The target is PBS lyase, a bacterial protein.

Target sequence: MGLILFPAYRESEKPRCPFCGQPFGRPPEIKPKYEGDFYKWVCPCGAVGAYDTTGHNLGDALMEAIAFAYDDDWEKALAMEADKDYEIKYLDSYHAGDHRVLGGKTYKSGLGAFVFVKLKNLKFLH

Starting minibinder sequence: NEDEEDEEMVEKMHKMLKEMGKDIDEDAKMTYKLIKKNEDKFIKKFLIRRLIRRYKRLLKKLKKQ

Predicted complex (target, then binder):
């Protein structure tokens, strides 16, 4: 009740894909197979999202998201270049308990982050 | 340094798993091959870290047998 009475200065919002603006659901609690196993999904717009529960492994999450966007063809994915073959966008300060992205001046622990990768489909043959 | 130690660790774990005749999953095999092909320092470091995580999981399962 009190949270819905916050003024227009609310610093938190429901998470949305940064490419198309569509909201996405709470990431499932998945038991990872190994350290660095990130939950990934495909947005209806075609972007791939990857969830880093700690926000401290976004570099690894990015690499896994790029590979996922290329159907786990790592050799192909590693040959691609950011901004040329795909775009990258981030959502940080994610509070999993509330499923909200918090504003810039928050004092919190356990905040996660997302990385989104969207292919440009500009690859022309050889 | 730590990067060189990680490469040595990967090679030692790889040799041990091969000698034990353990089936290494395709993802780990692919990662190992890519490490050998890549000269980019940052990509190689990522791949080595990724492979170590998988080899550690595999070795841990063997201890539970």

Every structure and every effect on binding described here comes from computation, not measurement.

Q: The binder's I43 rests on target L78, while its R53 touches target E35, hydrogen-bonds to that residue's backbone and pairs with D60. What do I43Y and R53Q do?

A: Predicted binding is greatly reduced, with no reliable pose. Glutamine cannot keep the salt bridge, and tyrosine may be too bulky beside L78.

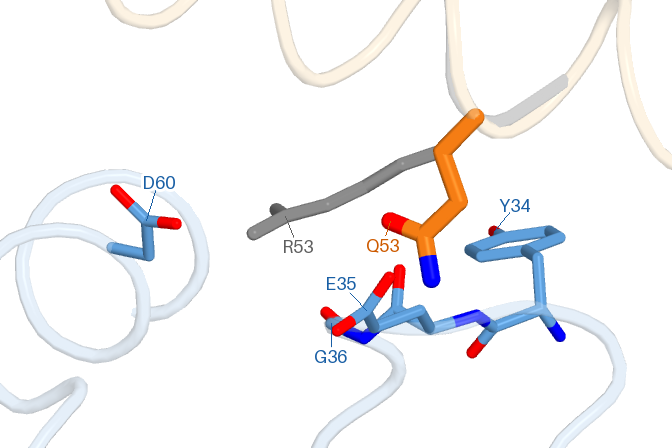
R53Q, overlaid on the earlier pose, near target Y34, E35, G36 and D60, with the old side chain gray, the new one orange and target residues blue. Here and below, any dashes link polar atoms that lie close in one sampled model; the description keeps to bonds found in a majority of the models.

Q: Binder M30 lies against target W74, and binder R54 packs and hydrogen-bonds with target Y34. How do M30R and R54Q fare?

A: The calculation strongly disfavors them and cannot place the binder confidently. Arginine may suit W74 less than nonpolar methionine, or glutamine may fall short of Y34.

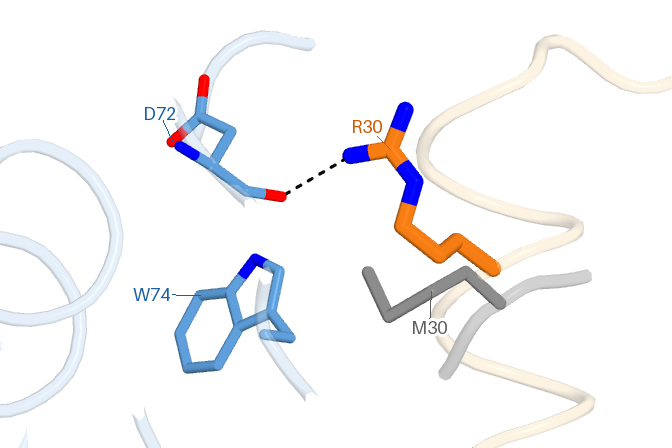
M30R beside target D72 and W74.

Q: Binder K37 pairs with target E75, while binder R50 pairs with target E64 and leans on W74. What follows from K37H and R50N?

A: Predicted binding drops sharply, and the pose becomes uncertain. Both replacements are shorter and largely uncharged, so probably neither holds its glutamate.

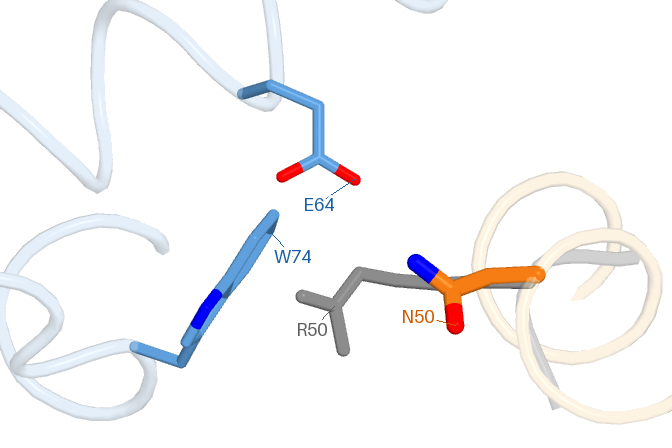
R50N, overlaid on the earlier pose, with target E64 and W74.

Q: What about R50Q and R54E, changing the binder arginines that meet target E64 and W74, and Y34, respectively?

A: This variant is heavily disfavored, with no dependable model of the complex. Removing positive charge and adding negative charge probably suits this acidic surface poorly.

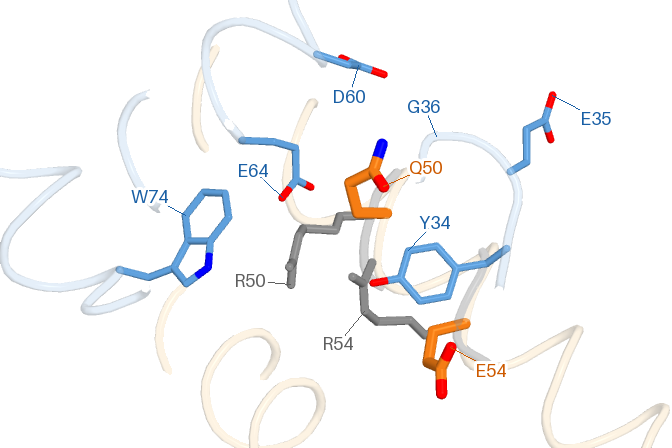
R50Q and R54E, overlaid on the earlier pose, near target Y34, E35, D60, E64 and W74.

Q: Binder L34 touches target W74 and E75. Binder R57 lies along target K33 and Y34, hydrogen-bonding to the K33 backbone. What happens with L34V and R57D?

A: Predicted binding is much reduced, and no clear pose emerges. Valine shortens a nonpolar contact, and aspartate offers little surface to lay against Y34, so either could be responsible.

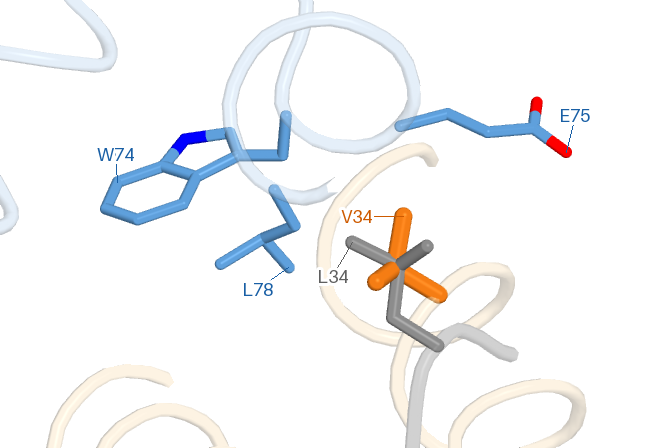
L34V with target W74, E75 and L78.

Q: Binder A28 has no steady target contact, and R57 meets target K33 and Y34. What comes of A28Y and R57Y?

A: Predicted binding is improved, making this the best design so far. Y28 makes no steady contact, while Y57 keeps the packing without the backbone hydrogen bond. Elsewhere, binder D25 gains a hydrogen bond to target Y34, and binder R54 and K60 form salt bridges with target D37 and E35, respectively. Binder L34 leaves target E75, and binder R53 leaves target E35. The new ring may seat the binder better against this loop, though neither substitution is tested alone.

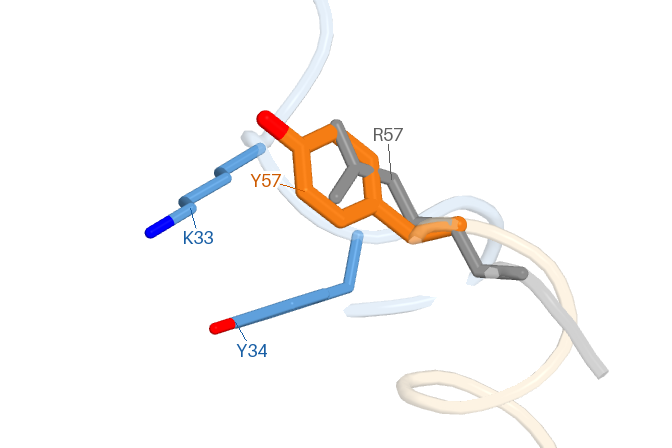
R57Y against target K33 and Y34.

Q: In the binder, K33 has no steady partner, K37 pairs with target E75, and N38 grazes target L78. How do K33E, K37F and N38A affect the updated design?

A: They greatly reduce predicted binding. None of the new residues holds a steady contact. Binder R53 regains packing on target E35, but the binder also loses D25's bond to Y34, R50's packing on E64 and R54's salt bridge to D37. Giving up the E75 pairing and making the binder less positive plausibly contribute.

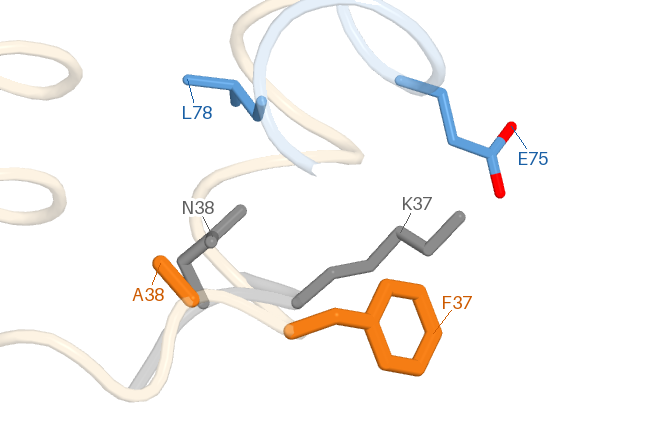
K37F and N38A near target E75 and L78.

Q: Binder D27 touches target Y34, binder N38 brushes target L78, and binder K60 pairs with target E35. What do D27S, N38S and K60M bring?

A: The calculation strongly disfavors them, leaving the placement unresolved. Methionine cannot keep the E35 salt bridge, and serine offers Y34 less surface.

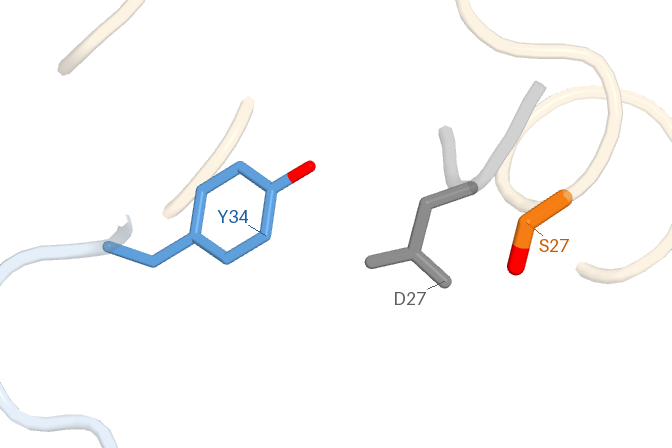
D27S, overlaid on the earlier pose, beside target Y34.

Q: Binder F46 spreads across target D60, M63, E64 and W74, while binder I52 has no steady contact. What is the effect of F46I and I52K?

A: The calculation favors this variant, which becomes the best design so far. I46 touches only D60 and M63, and K52 has no steady partner. Binder L47 now reaches target W74, and binder R53 adds salt bridges to target D37 and E64. The smaller side chain may let helix 3 settle differently, although the added positive charge could also help.

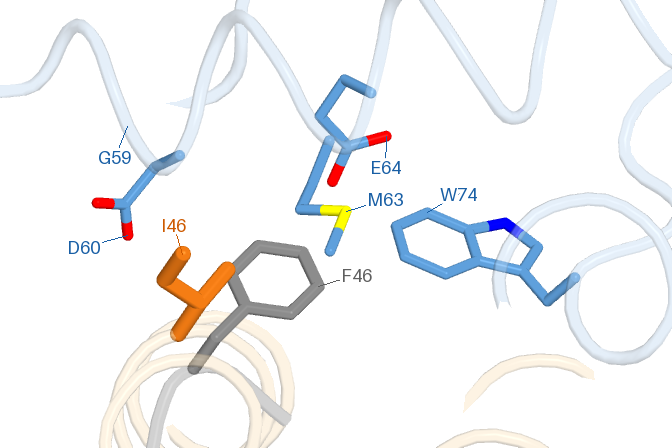
F46I among target G59, D60, M63, E64 and W74.

Q: Binder H14, F42 and K64 all lack steady target contacts. What happens with H14K, F42G and K64N?

A: Predicted binding is improved, and all three are carried forward in the best design so far. The new residues make no steady contacts either, so the interface does not explain the gain.

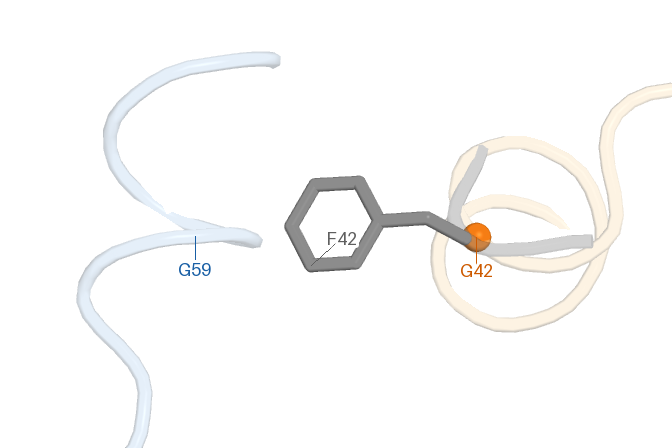
F42G near target G59.

Q: Binder I43 sits on target L78, and binder R50 lies against target E64 and W74, forming a salt bridge with E64. How do I43F and R50E fare?

A: Predicted binding falls steeply, without a trustworthy pose. Glutamate probably repels E64, and phenylalanine, like tyrosine earlier, may crowd L78.

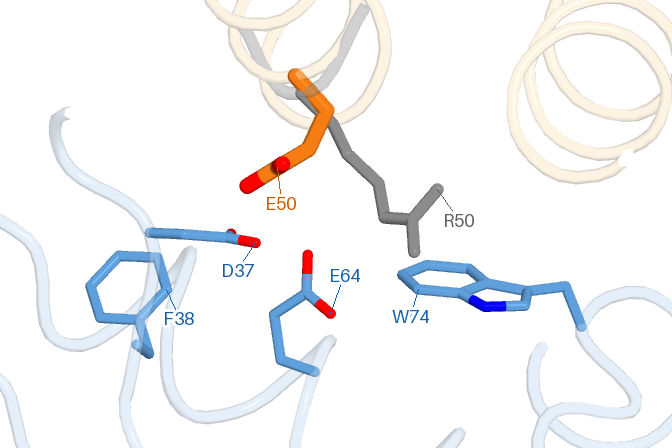
R50E, overlaid on the earlier pose, with target D37, F38, E64 and W74.

Q: Binder L34 now rests on target W74 and L78, and binder I46 on target D60 and M63. What follows from L34G and I46L?

A: The pair is strongly disfavored, and the complex cannot be modelled with confidence. Glycine removes the packing side chain and tends to loosen helices, which could account for the result whatever leucine does at 46.

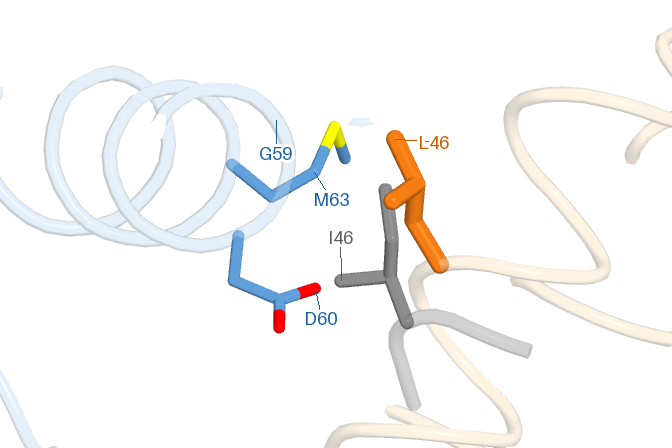
I46L beside target G59, D60 and M63.

Q: Binder L34 meets target W74 and L78, while binder R54 lies on target Y34 and pairs with D37. What about L34I and R54H?

A: Predicted binding is far weaker, with no settled pose. Histidine probably lacks the reach and charge for D37, and isoleucine branches closer to the backbone than leucine, which may alter the packing.

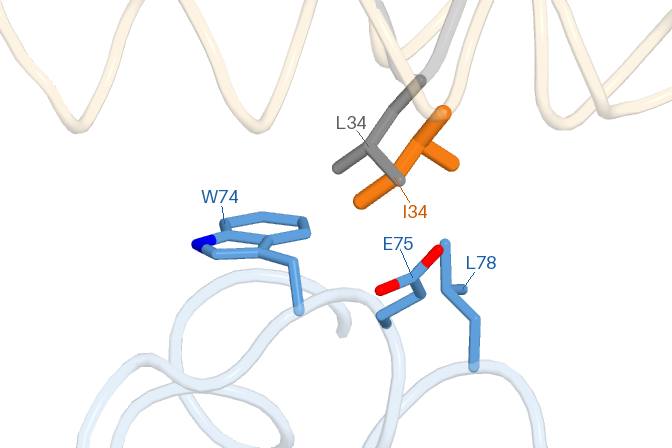
L34I near target W74, E75 and L78.

Q: Binder D25 hydrogen-bonds to target Y34, and binder L34 contacts target W74 and L78. What if D25Y accompanies L34I?

A: Predicted binding is again greatly reduced. Y25 has no steady contact, and I34 keeps W74 but trades L78 for E75. Both the lost hydrogen bond and the shifted packing may matter, since L34I is never tried alone.

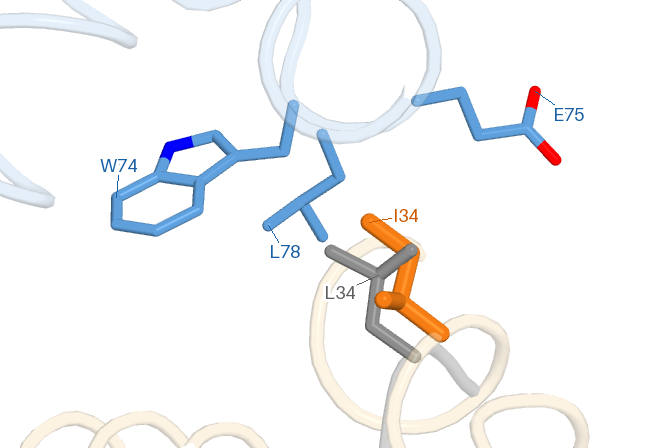
L34I with target W74, E75 and L78.

Q: Binder R50 pairs with target E64 and touches W74, and binder K60 pairs with target E35. What do R50L and K60Y do?

A: The calculation heavily disfavors them and finds no convincing placement. The new side chains could still pack, but neither can form a salt bridge, suggesting that charge matters here.

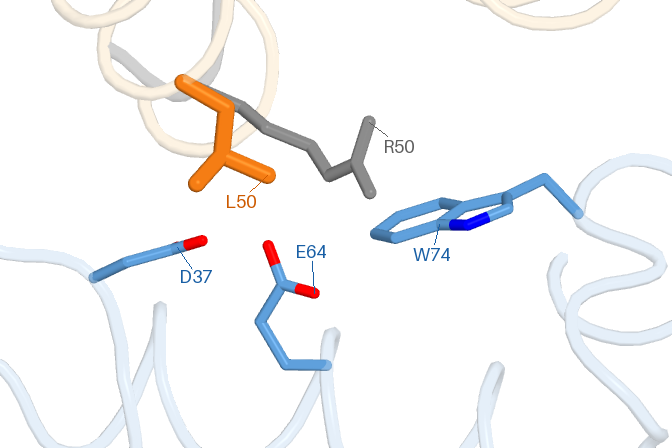
R50L, overlaid on the earlier pose, near target D37, E64 and W74.

Q: Binder R53 touches target G36 and pairs with D37, D60 and E64, while binder R54 meets target Y34 and D37. What comes of R53Y and R54Y?

A: A large loss of predicted binding follows, and the pose is uncertain. Tyrosine is accepted at 57, but here neutral rings probably cannot replace arginines facing clustered carboxylates.

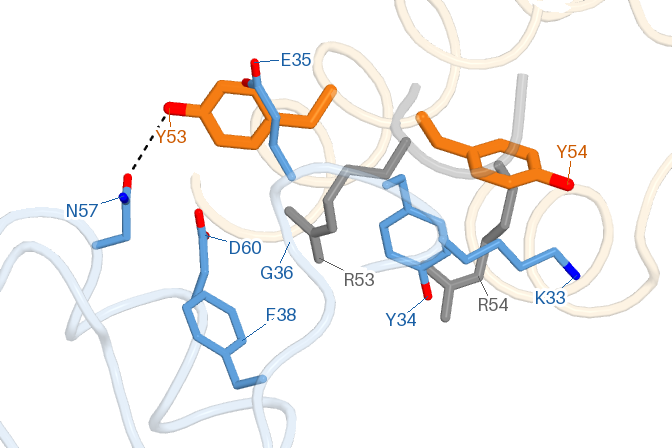
R53Y and R54Y near target K33, Y34, E35, G36 and D60.

Q: Binder D25 bonds to target Y34, and binder R53 sits among target G36, D37, D60 and E64. How do D25L and R53V fare?

A: They are strongly disfavored, with no reliable complex. These nonpolar side chains can supply neither the hydrogen bond nor the salt bridges, a likely reason for the loss.

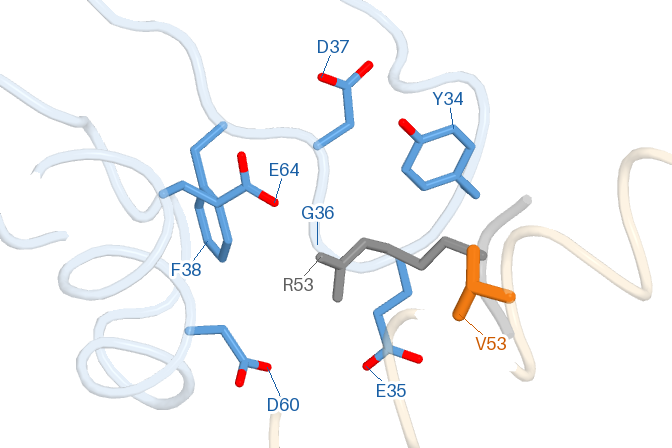
R53V among target Y34, G36, D37, D60 and E64.

Q: Binder L47 and R50 both touch target W74, and R50 also pairs with E64. What happens with L47V and R50K?

A: Predicted binding is sharply reduced, and the placement is unclear. Lysine keeps the charge but lacks arginine's flat, hydrogen-bonding guanidinium group, while valine may fall short of W74. Either could explain the result.

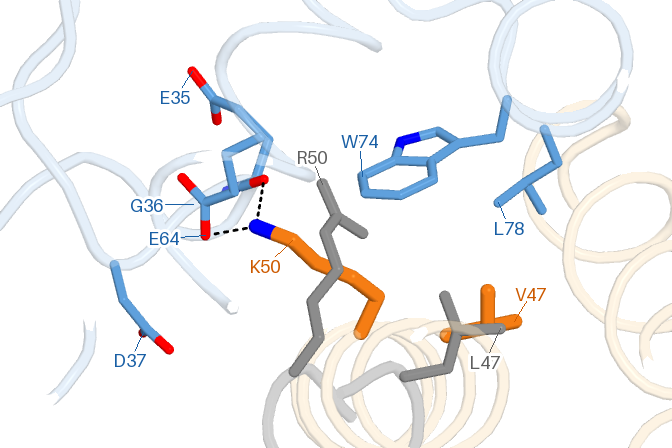
R50K and L47V near target D37, E64, W74 and L78.

The best design overall carries H14K, A28Y, F42G, F46I, I52K, R57Y and K64N. Its predicted binding is greatly improved over the start, and its interface is modelled confidently.

Final sequence: NEDEEDEEMVEKMKKMLKEMGKDIDEDYKMTYKLIKKNEDKGIKKILIRRLKRRYKYLLKKLKNQ

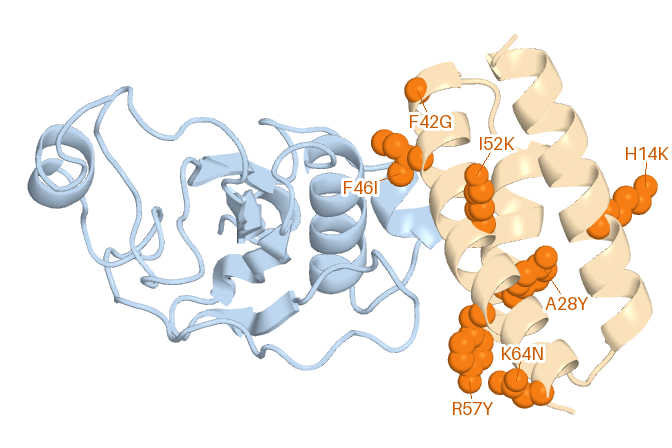
The whole final complex, with the target pale blue, the binder pale orange and side chains that differ from the start as orange spheres.

Q: What does this target want from a binder?

A: The predictions favor positive side chains facing its acidic residues. Binder R49 pairs with target D60, R50 with E64, R53 with D37, D60 and E64, and R54 with D37. At the flanks, binder K37 and K60 pair with target E75 and E35.

They also favor medium-sized nonpolar side chains on the target's helices: binder M30, L34, I43 and L47 around W74 and L78, and binder I46 on D60 and M63. At the target's loop, the favored arrangement has binder Y57 against K33 and Y34, with binder D25 hydrogen-bonding to Y34.

The calculations argue against replacing the arginines at binder positions 50, 53 and 54, removing the lysines at 37 and 60, shrinking or reshaping L34, putting a ring at 43, or losing D25. Because every variant combines substitutions, these preferences are inferred from combinations, and no single position is proven essential.